# Shaping a nanobody to a putative quinol monooxygenase

An arginine stands out on our target, a putative quinol monooxygenase from Actinomycetes. It offers a binder a positive charge, a long side chain to lean against and a backbone that can hydrogen-bond. Every structure and binding outcome we discuss is computed rather than measured.

Here is the target: MSLLQCRSVVAVKAGQWEAAKEVASEQVRDANQRPGTLVYEIYVDEPAHRLVQMAVYRDAEGWLSHSRSNPHAARYMTMVDLVSLEVHGDATPELKEILAGFGAAVILPSVSVTD

And here is our starting nanobody: EVQLQASGGGLVQAGGSLRLSCAASGRTDSIYATAWFRQAPGKEREFVTAIRSYDGKTSYTDSVKGRFTISRDNAKNTVYLEMNSLKPEDTAVYYCATSFFFGPFVSDKEKDYNYWGQGTQVTVSS

This is the structural model for those sequences.
């Protein structure tokens, strides 16, 4: 079973920096309690006013479960612009369709572990 | 927690108009999208329209395009469905629902909606 690893960068809109960091902190707290979310961290690039999310999900269903249960997404999306989204691992057709809708997402499969 | 109150249903003649309201209370800052679904007697519940909270992007099922308009009043935490040129086929119980589901498009799938209001009956007579 291949883990799904995600990295995103968002640019925080003018006037929203402190509020966006607060929402990001709430997201980290909530995400680490979800069973299908194995790692969820958000790093602060203070000079650039950017937030870098790094997450590991058990599989594509873990990502979908996170998306369906994240109460902070609506508010967060008003504060930020997506700069990049990279997703690595074996995505399901449903997840690939969703990620393609974000435009600039990169989806790379796992290397095969065979002899 | 989000509570939803749907209202505005009633009896109207074909060709008439109605405006439905979906008032949200509780943790309304969690709402990513609000949708209307409908269920006619003996049929499965079907998607009608939805609006995304942060940018107002909308989606409509084909049978209502050009006749129905969804809108949101941010100050009142209320979503409206203006229904014009009503047909007997529009007769149904109309449900509003809200979603946390983060995605690039407004979802038309019931499973993506977390909280549901009670229905409001719309009856269109011929």
């Amino acid at each position: 079973m291949s883990l799904l690893q995600c990295r995103s960068v968002v640019a925080v809109k003018a006037g929203q920096w402190e509020a966006a960091k607060e929402v990001a902190s709430e997201q980290v707290r909530d995400a680490n309690q979800r069973p299908g979310t194995l790692v969820y961290e958000i790093y602060v690039d203070e000079p650039a006013h950017r937030l870098v999310q790094m997450a590991v999900y058990r599989d594509a269903e873990g990502w979908l479960s996170h998306s369906r249960s994240n109460p902070h997404a609506a508010r967060y999306m008003t504060m930020v612009d997506l700069v990049s989204l990279e997703v690595h691992g074996d995505a399901t057709p449903e997840l690939k369709e969703i990620l393609a809708g974000f435009g600039a997402a990169v989806i790379l499969p796992s290397v095969s572990v065979t002899d | 927690e989000v509570q939803l109150q749907a209202s505005g249903g009633g009896l109207v003649q074909a060709g008439g108009s109605l405006r439905l309201s979906c008032a949200a209370s509780g943790r309304t800052d969690s709402i990513y999208a609000t949708a209307w679904f409908r269920q006619a007697p003996g049929k499965e519940r079907e998607f009608v329209t939805a609006i995304r909270s942060y940018d107002g992007k909308t989606s409509y099922t084909d049978s209502v395009k050009g006749r129905f308009t969804i809108s949101r009043d941010n100050a009142k935490n209320t979503v409206y469905l203006e229904m014009n040129s009503l047909k007997p086929e529009d007769t149904a119980v109309y449900y509003c629902a809200t979603s946390f589901f983060f995605g690039p498009f407004v979802s038309d799938k019931e499973k993506d909606y977390n909280y549901w209001g009670q229905g409001t009956q719309v009856t269109v007579s011929s």

Numbering runs sequentially along each chain, without an antibody scheme. That arginine is the target's Arg68, and it meets Phe101, Lys111, Asp112 and Asn114 of the binder's third binding loop, CDR3. The same loop reaches the target's Ile98 and Phe102, while CDR1 lies by the target's Pro71 and Ala74, and CDR2 by its Met77. Every replacement is made in the binder, starting from the best design so far.

## Trial 1

Isoleucine in place of Phe102, with tyrosine in place of Lys111, is predicted to be harmless but no improvement, so we keep the starting design. Isoleucine retains contact with the target's Ala73 but loses its Met77, Phe102 and a backbone hydrogen bond to Ser67. Tyrosine gives up a salt bridge to the target's Glu94. The contacts don't explain why these losses cost so little.

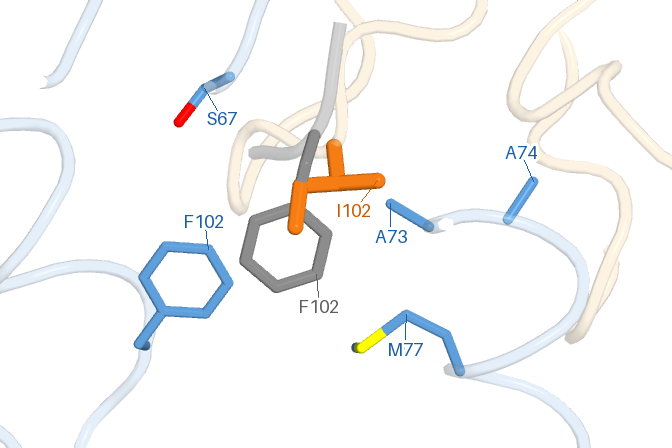
Isoleucine (orange) in place of the binder's Phe102 (gray), with target residues including Ser67, Ala73 and Met77 in blue. Dashes in these pictures mark polar contacts in a single prediction; the discussion ignores those that don't recur across predictions.

## Trial 2

Phenylalanine in place of Tyr32, tyrosine in place of Phe102 and phenylalanine in place of Pro104 make a poorer predicted binder. The original residues touch the target from Ala74 and Met77 across to Ile98, Gly101 and Phe102. The variant cannot be placed reliably, so crowding by the larger rings is only a guess.

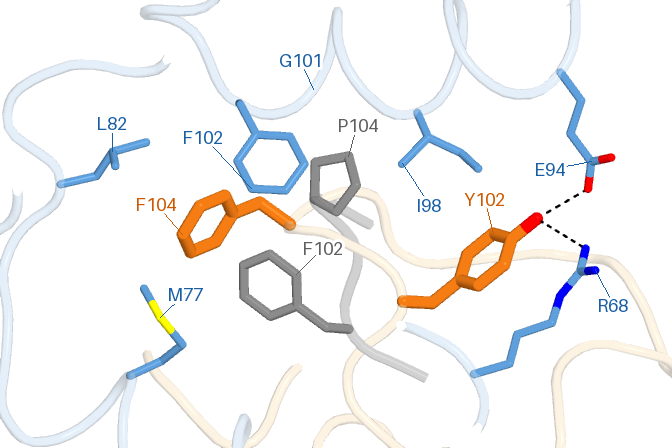
Tyrosine in place of Phe102 and phenylalanine in place of Pro104, with the target's Met77, Ile98 and Phe102.

## Trial 3

With phenylalanine in place of both Asp29 and Tyr32, the nanobody is predicted to bind far worse. Asp29 only grazes the target's Pro71, Ala74 and Arg75, and Tyr32 rests on that alanine. The new arrangement is uncertain, but CDR1 may tolerate the loss of both polar groups poorly.

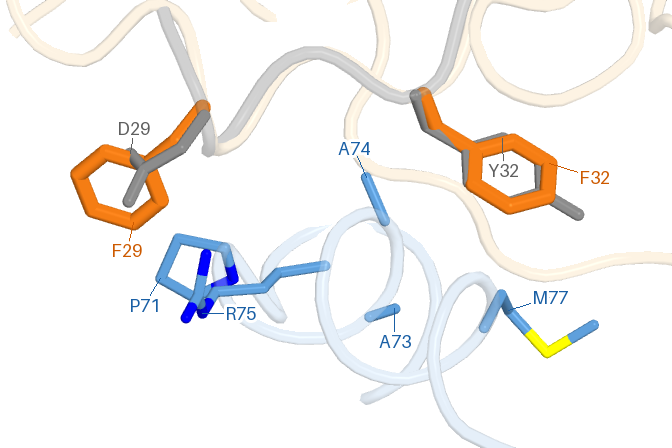
Phenylalanine in place of Asp29 and Tyr32, with the target's Pro71, Ala74 and Arg75.

## Trial 4

Aspartate in place of Phe100 and threonine in place of Pro104 are expected to hurt. Phe100 covers the target's Ser69, Asn70 and Pro71, while Pro104 fits against its Ile98, Gly101 and Phe102. No dependable structure emerges, though polar side chains plausibly substitute poorly for these nonpolar rings.

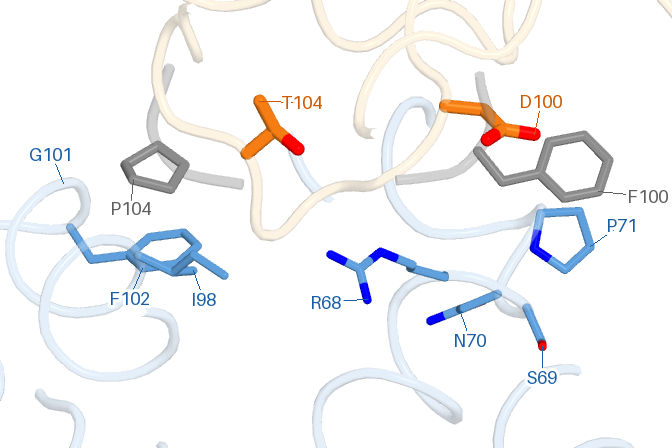
Aspartate in place of Phe100 and threonine in place of Pro104, with the target's Ser69, Pro71 and Ile98.

## Trial 5

Serine in place of Asp29, arginine in place of Phe100 and phenylalanine in place of Pro104 are predicted to destabilize the complex greatly. We again remove the rings that meet the target's Pro71 and Ile98, and the new contacts are unclear. A positive charge near the target's Arg68 may add repulsion.

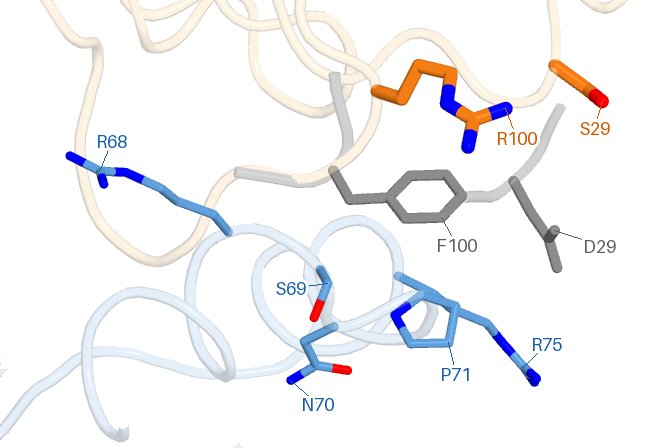
Arginine in place of Phe100 and serine in place of Asp29, with the target's Arg68, Pro71 and Arg75.

## Trial 6

Serine in place of Asp29, now with alanine in place of Phe100, is predicted to be harmful. A lone methyl group probably covers little of the target from Ser69 to Pro71. We have no trustworthy geometry, however, and the serine could contribute.

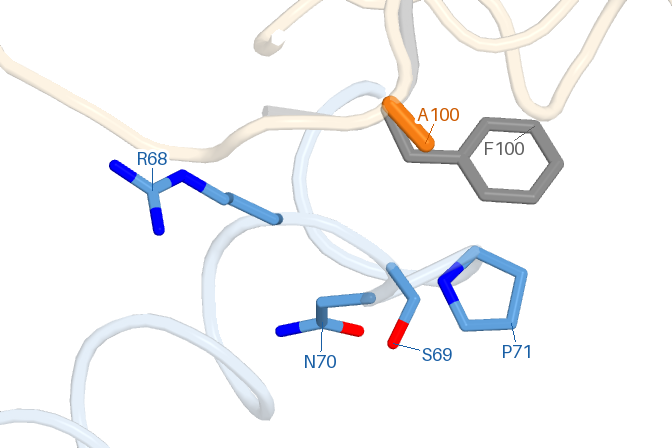
Alanine in place of Phe100, with the target's Arg68 through Pro71.

## Trial 7

Alanine in place of Ser30, asparagine in place of Tyr54 and leucine in place of Asp112 give a far poorer predicted binder. The originals meet the target's Pro71, Met77 and Arg68, respectively. Leucine cannot form the salt bridge to that arginine, a plausible cost, but all three loops change and the variant's placement is unresolved.

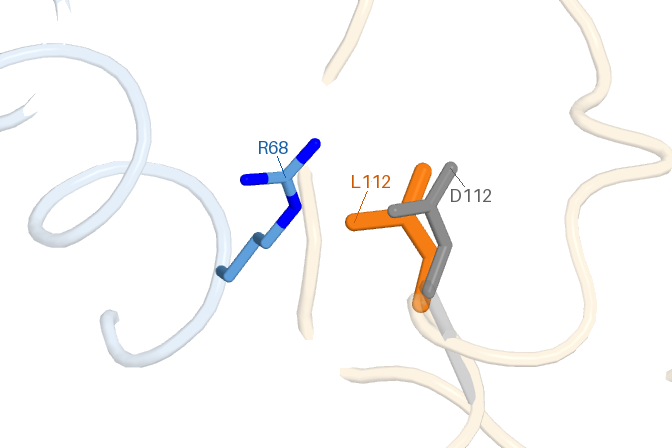
Leucine in place of Asp112, overlaid on the earlier design's pose, with the target's Arg68.

## Trial 8

Threonine in place of Arg27 and isoleucine in place of Pro104 are expected to hurt badly. Arg27 only brushes the target's Pro71 and His72, whereas Pro104 sits against its Ile98, Gly101 and Phe102. Isoleucine is also nonpolar, so proline's shape or rigidity may matter, although we lack a reliable model to check.

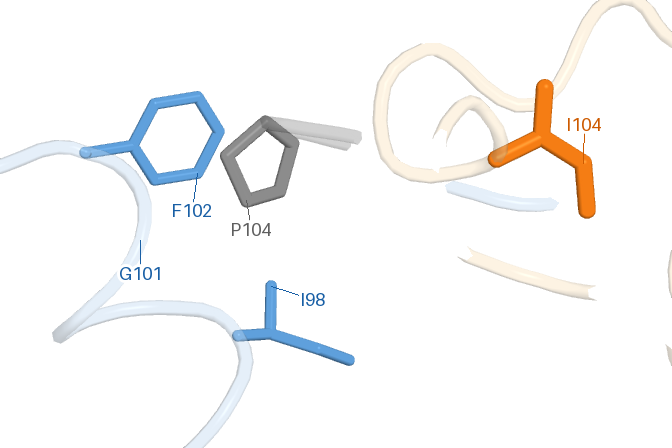
Isoleucine in place of Pro104, overlaid on the earlier design's pose, with the target's Ile98, Gly101 and Phe102.

## Trial 9

With phenylalanine in place of Tyr32 and serine in place of Phe100, the design is predicted to bind worse. The old rings touch the target's Ala74 and its Ser69 to Pro71 stretch, and where the new residues sit is uncertain. Serine may be too small and polar for that stretch. The starting design still stands.

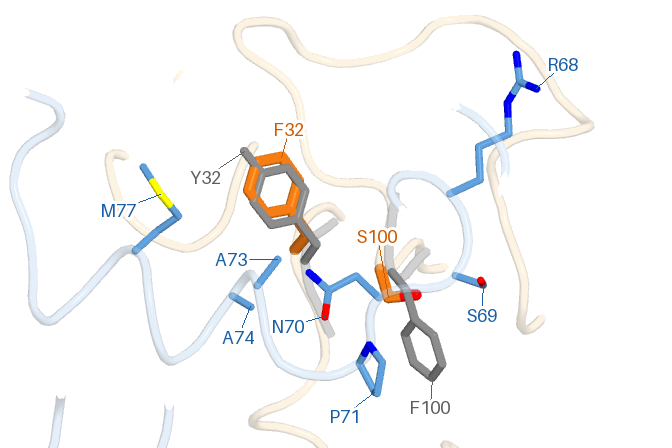
Serine in place of Phe100 and phenylalanine in place of Tyr32, with the target's Ser69, Pro71 and Ala74.

## Trial 10

Valine in place of Phe100, leucine in place of Gly103 and glutamine in place of Phe105 are predicted to stabilize the complex, and we carry all three forward.

Valine still covers the target's Ser69, Asn70 and Pro71, so that contact needs no aromatic ring. Where glycine merely skims the target's Phe102, leucine reaches its Ile98. There are losses too: glutamine lets go of the target's Gly101, and the binder's Phe102 loses both the target's Ala73 and the backbone hydrogen bond to its Ser67. Burying leucine against isoleucine may outweigh these, but we cannot credit any replacement alone.

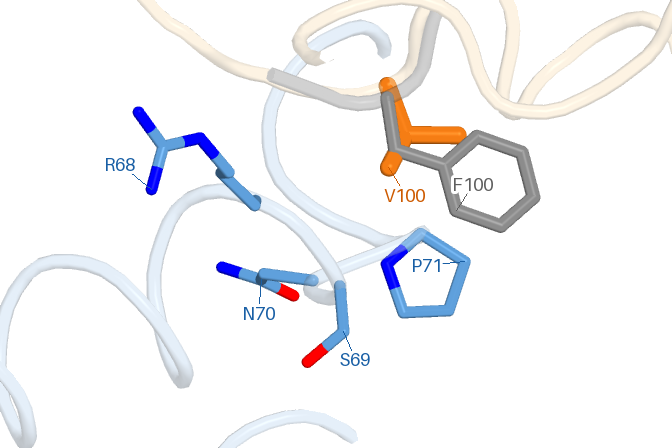
Valine in place of Phe100, with the target's Arg68 through Pro71.

## Trial 11

Glutamate in place of Arg27, with asparagine in place of both Asp29 and Tyr32, is predicted to be harmful. In the best design so far, Arg27 lies against the target's Pro71 and hydrogen-bonds to its His72, while Asp29 and Tyr32 meet the target's Arg75 and Ala74. Glutamate makes no lasting contact and the asparagines only glancing ones, suggesting a looser CDR1.

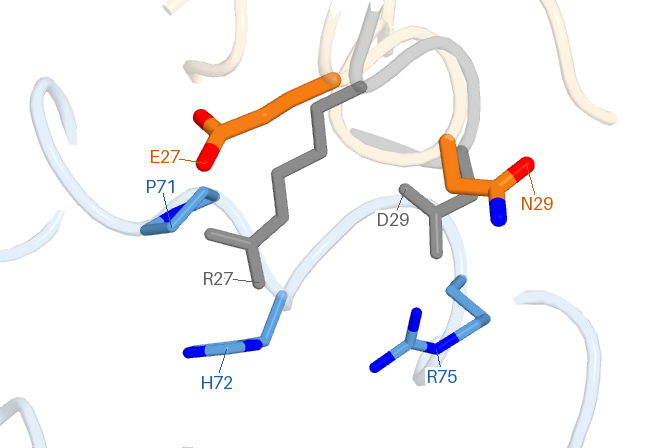
Glutamate in place of Arg27 and asparagine in place of Asp29, with the target's Pro71, His72 and Arg75.

## Trial 12

Leucine in place of both Arg27 and Asp29 makes a far poorer predicted binder, with no well-defined position on the target. Leucine's side chain can neither hydrogen-bond to the target's His72 nor complement the charge of its Arg75, which may explain the loss.

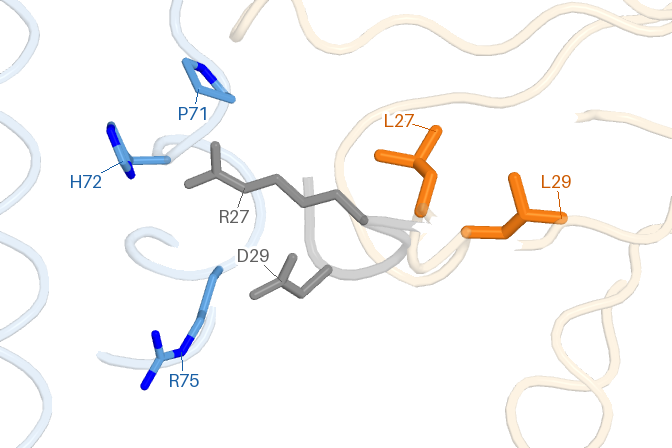
Leucine in place of Arg27 and Asp29, overlaid on the earlier design's pose, with the target's Pro71, His72 and Arg75.

## Trial 13

Histidine in place of Phe101 and glutamate in place of Asp112 are predicted to destabilize the complex severely. Phe101 leans on the target's Ser67 and Arg68, and Asp112 pairs with that arginine's charge. A more polar ring and a longer acid may disturb both interactions, though the resulting structure is too uncertain to tell.

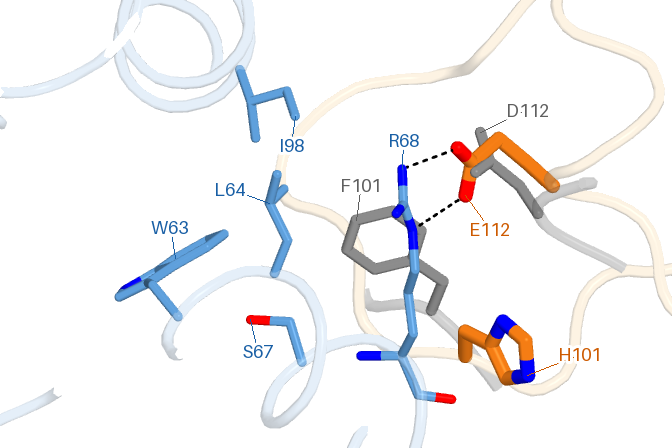
Histidine in place of Phe101 and glutamate in place of Asp112, with the target's Trp63, Ser67 and Arg68.

## Trial 14

With glutamate in place of Ser30, leucine in place of Val100 and aspartate in place of Pro104, the nanobody is predicted to bind far worse. Glutamate keeps the target's Pro71, but leucine only grazes its Asn70 and Pro71, and aspartate loses its Ile98.

Elsewhere, the binder's Tyr54 gains the target's Met77, but Arg27 leaves the target's Pro71 and Asn114 loses its hydrogen bond to the target's Arg68 backbone. A charge on the hydrophobic patch may be unsettling the wider interface.

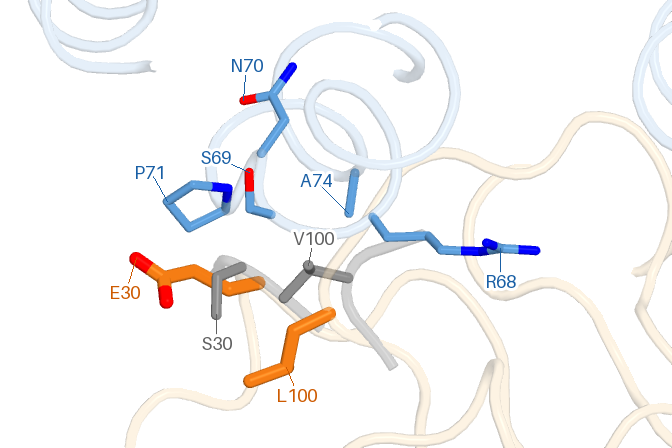
Leucine in place of Val100 and glutamate in place of Ser30, with the target's Ser69, Asn70 and Pro71.

## Trial 15

Valine in place of Thr34 and glutamate in place of Asp112 are expected to hurt. Position 34 makes no steady target contact either way, and the binder's Tyr54 gains the target's Met77. Glutamate preserves the salt bridge to the target's Arg68 but approaches its Glu94. Repulsion between the acids is plausible, as is an effect of valine within the nanobody.

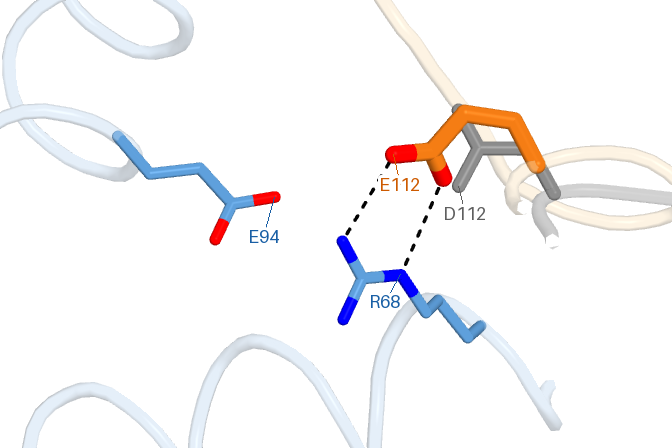
Glutamate in place of Asp112, with the target's Arg68 and Glu94.

## Trial 16

Glutamine in place of Ser30, tryptophan in place of Phe102 and tyrosine in place of Leu103 yield a poorer predicted binder. The larger side chains keep the same target partners, Pro71, Met77, Phe102 and Ile98, while the binder's Arg27 slips off that proline. Extra bulk seems to buy nothing here.

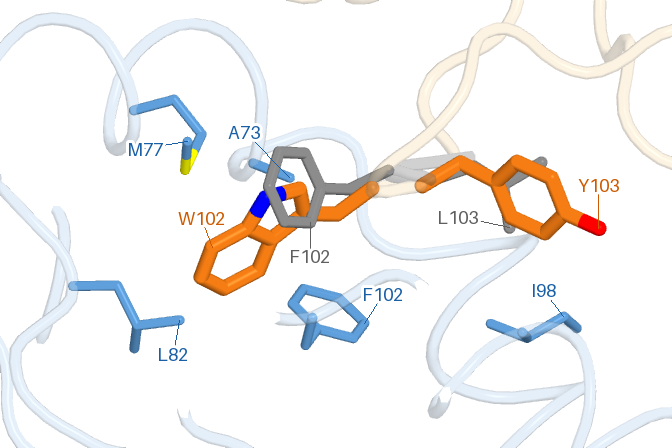
Tryptophan in place of Phe102 and tyrosine in place of Leu103, with the target's Met77, Ile98 and Phe102.

## Trial 17

Phenylalanine in place of Tyr32 and leucine in place of Tyr54 are predicted to be helpful, and we keep both. Position 32 now only brushes the target's Ala74, but leucine settles against its Thr78, which Tyr54 scarcely reaches. Leucine may suit threonine's methyl group, though neither replacement is tested alone. Notice that Phe32 also appears in three losing combinations: a group's outcome need not describe each member.

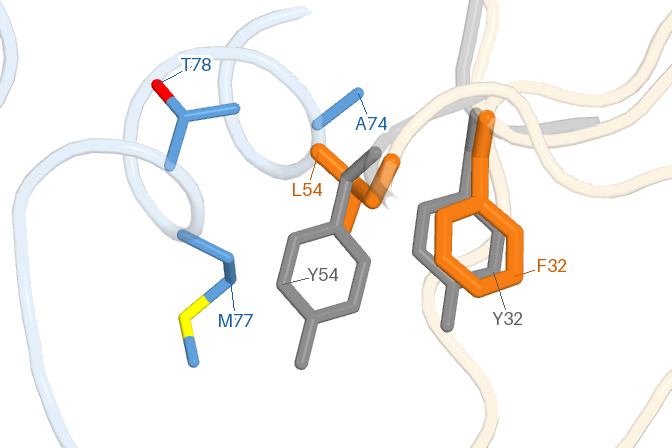
Leucine in place of Tyr54 and phenylalanine in place of Tyr32, with the target's Ala74, Met77 and Thr78.

## Trial 18

With tyrosine in place of Arg27 and phenylalanine in place of Gln105, the design is predicted to bind better, and both are retained. Tyrosine keeps arginine's contact with the target's Pro71, and aromatic rings often stack well on proline. The restored Phe105 meets the target's Glu97 and Ile98, where glutamine has no steady partner. Either could supply the gain.

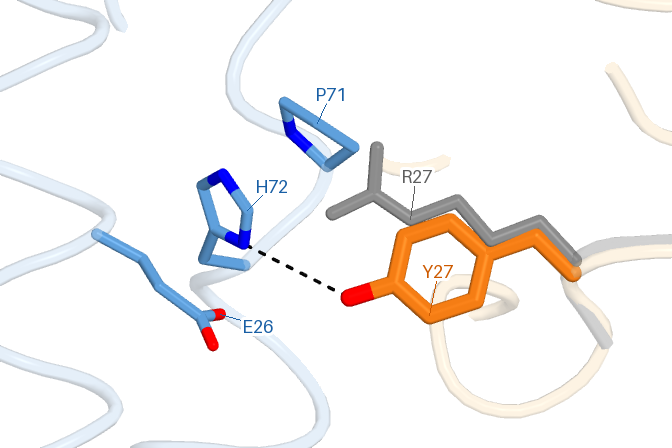
Tyrosine in place of Arg27, with the target's Glu26, Pro71 and His72.

## What this target wants

The best design overall comes from trial 18: EVQLQASGGGLVQAGGSLRLSCAASGYTDSIFATAWFRQAPGKEREFVTAIRSLDGKTSYTDSVKGRFTISRDNAKNTVYLEMNSLKPEDTAVYYCATSVFFLPFVSDKEKDYNYWGQGTQVTVSS

It differs from the start by Tyr27, Phe32, Leu54, Val100 and Leu103. It is predicted to bind far better, with a confidently modelled interface.

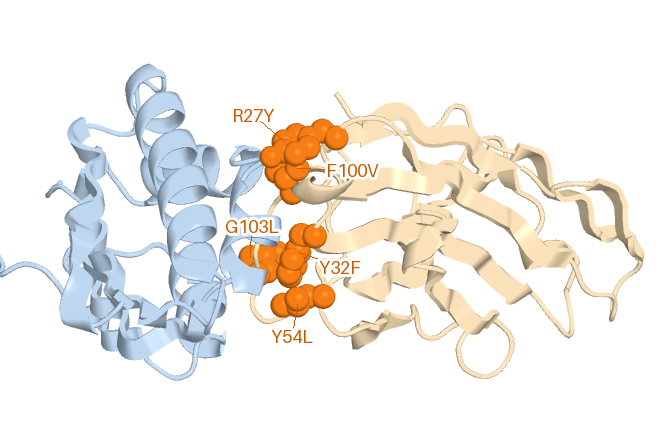
The final complex, with the target pale blue, the binder pale orange and side chains that differ from the start as orange spheres.

The predictions favor a binder that surrounds the target's Arg68, using the ring of Phe101, the short acid of Asp112 and a hydrogen bond from Asn114. The binder's Lys111 adds a salt bridge to the target's Glu94, though it appears replaceable in the one combination tried.

They also favor a well-fitted hydrophobic CDR3. Compact Val100 covers the target's Ser69 to Pro71, and the binder's Phe102 meets the target's Met77 and Phe102. Leu103, Pro104 and Phe105 gather around the target's Ile98. In the other loops, aromatic Tyr27 and small Ser30 meet the target's Pro71, and aliphatic Leu54 meets its Thr78.

Because replacements come in groups, the cautions are inferences. The predictions lean against replacing the binder's Pro104, putting tiny or charged residues at 100, lengthening or neutralizing Asp112, and making Asp29 hydrophobic. They favor nonpolar side chains sized to fit, with the charge pairing at the target's Arg68 left intact.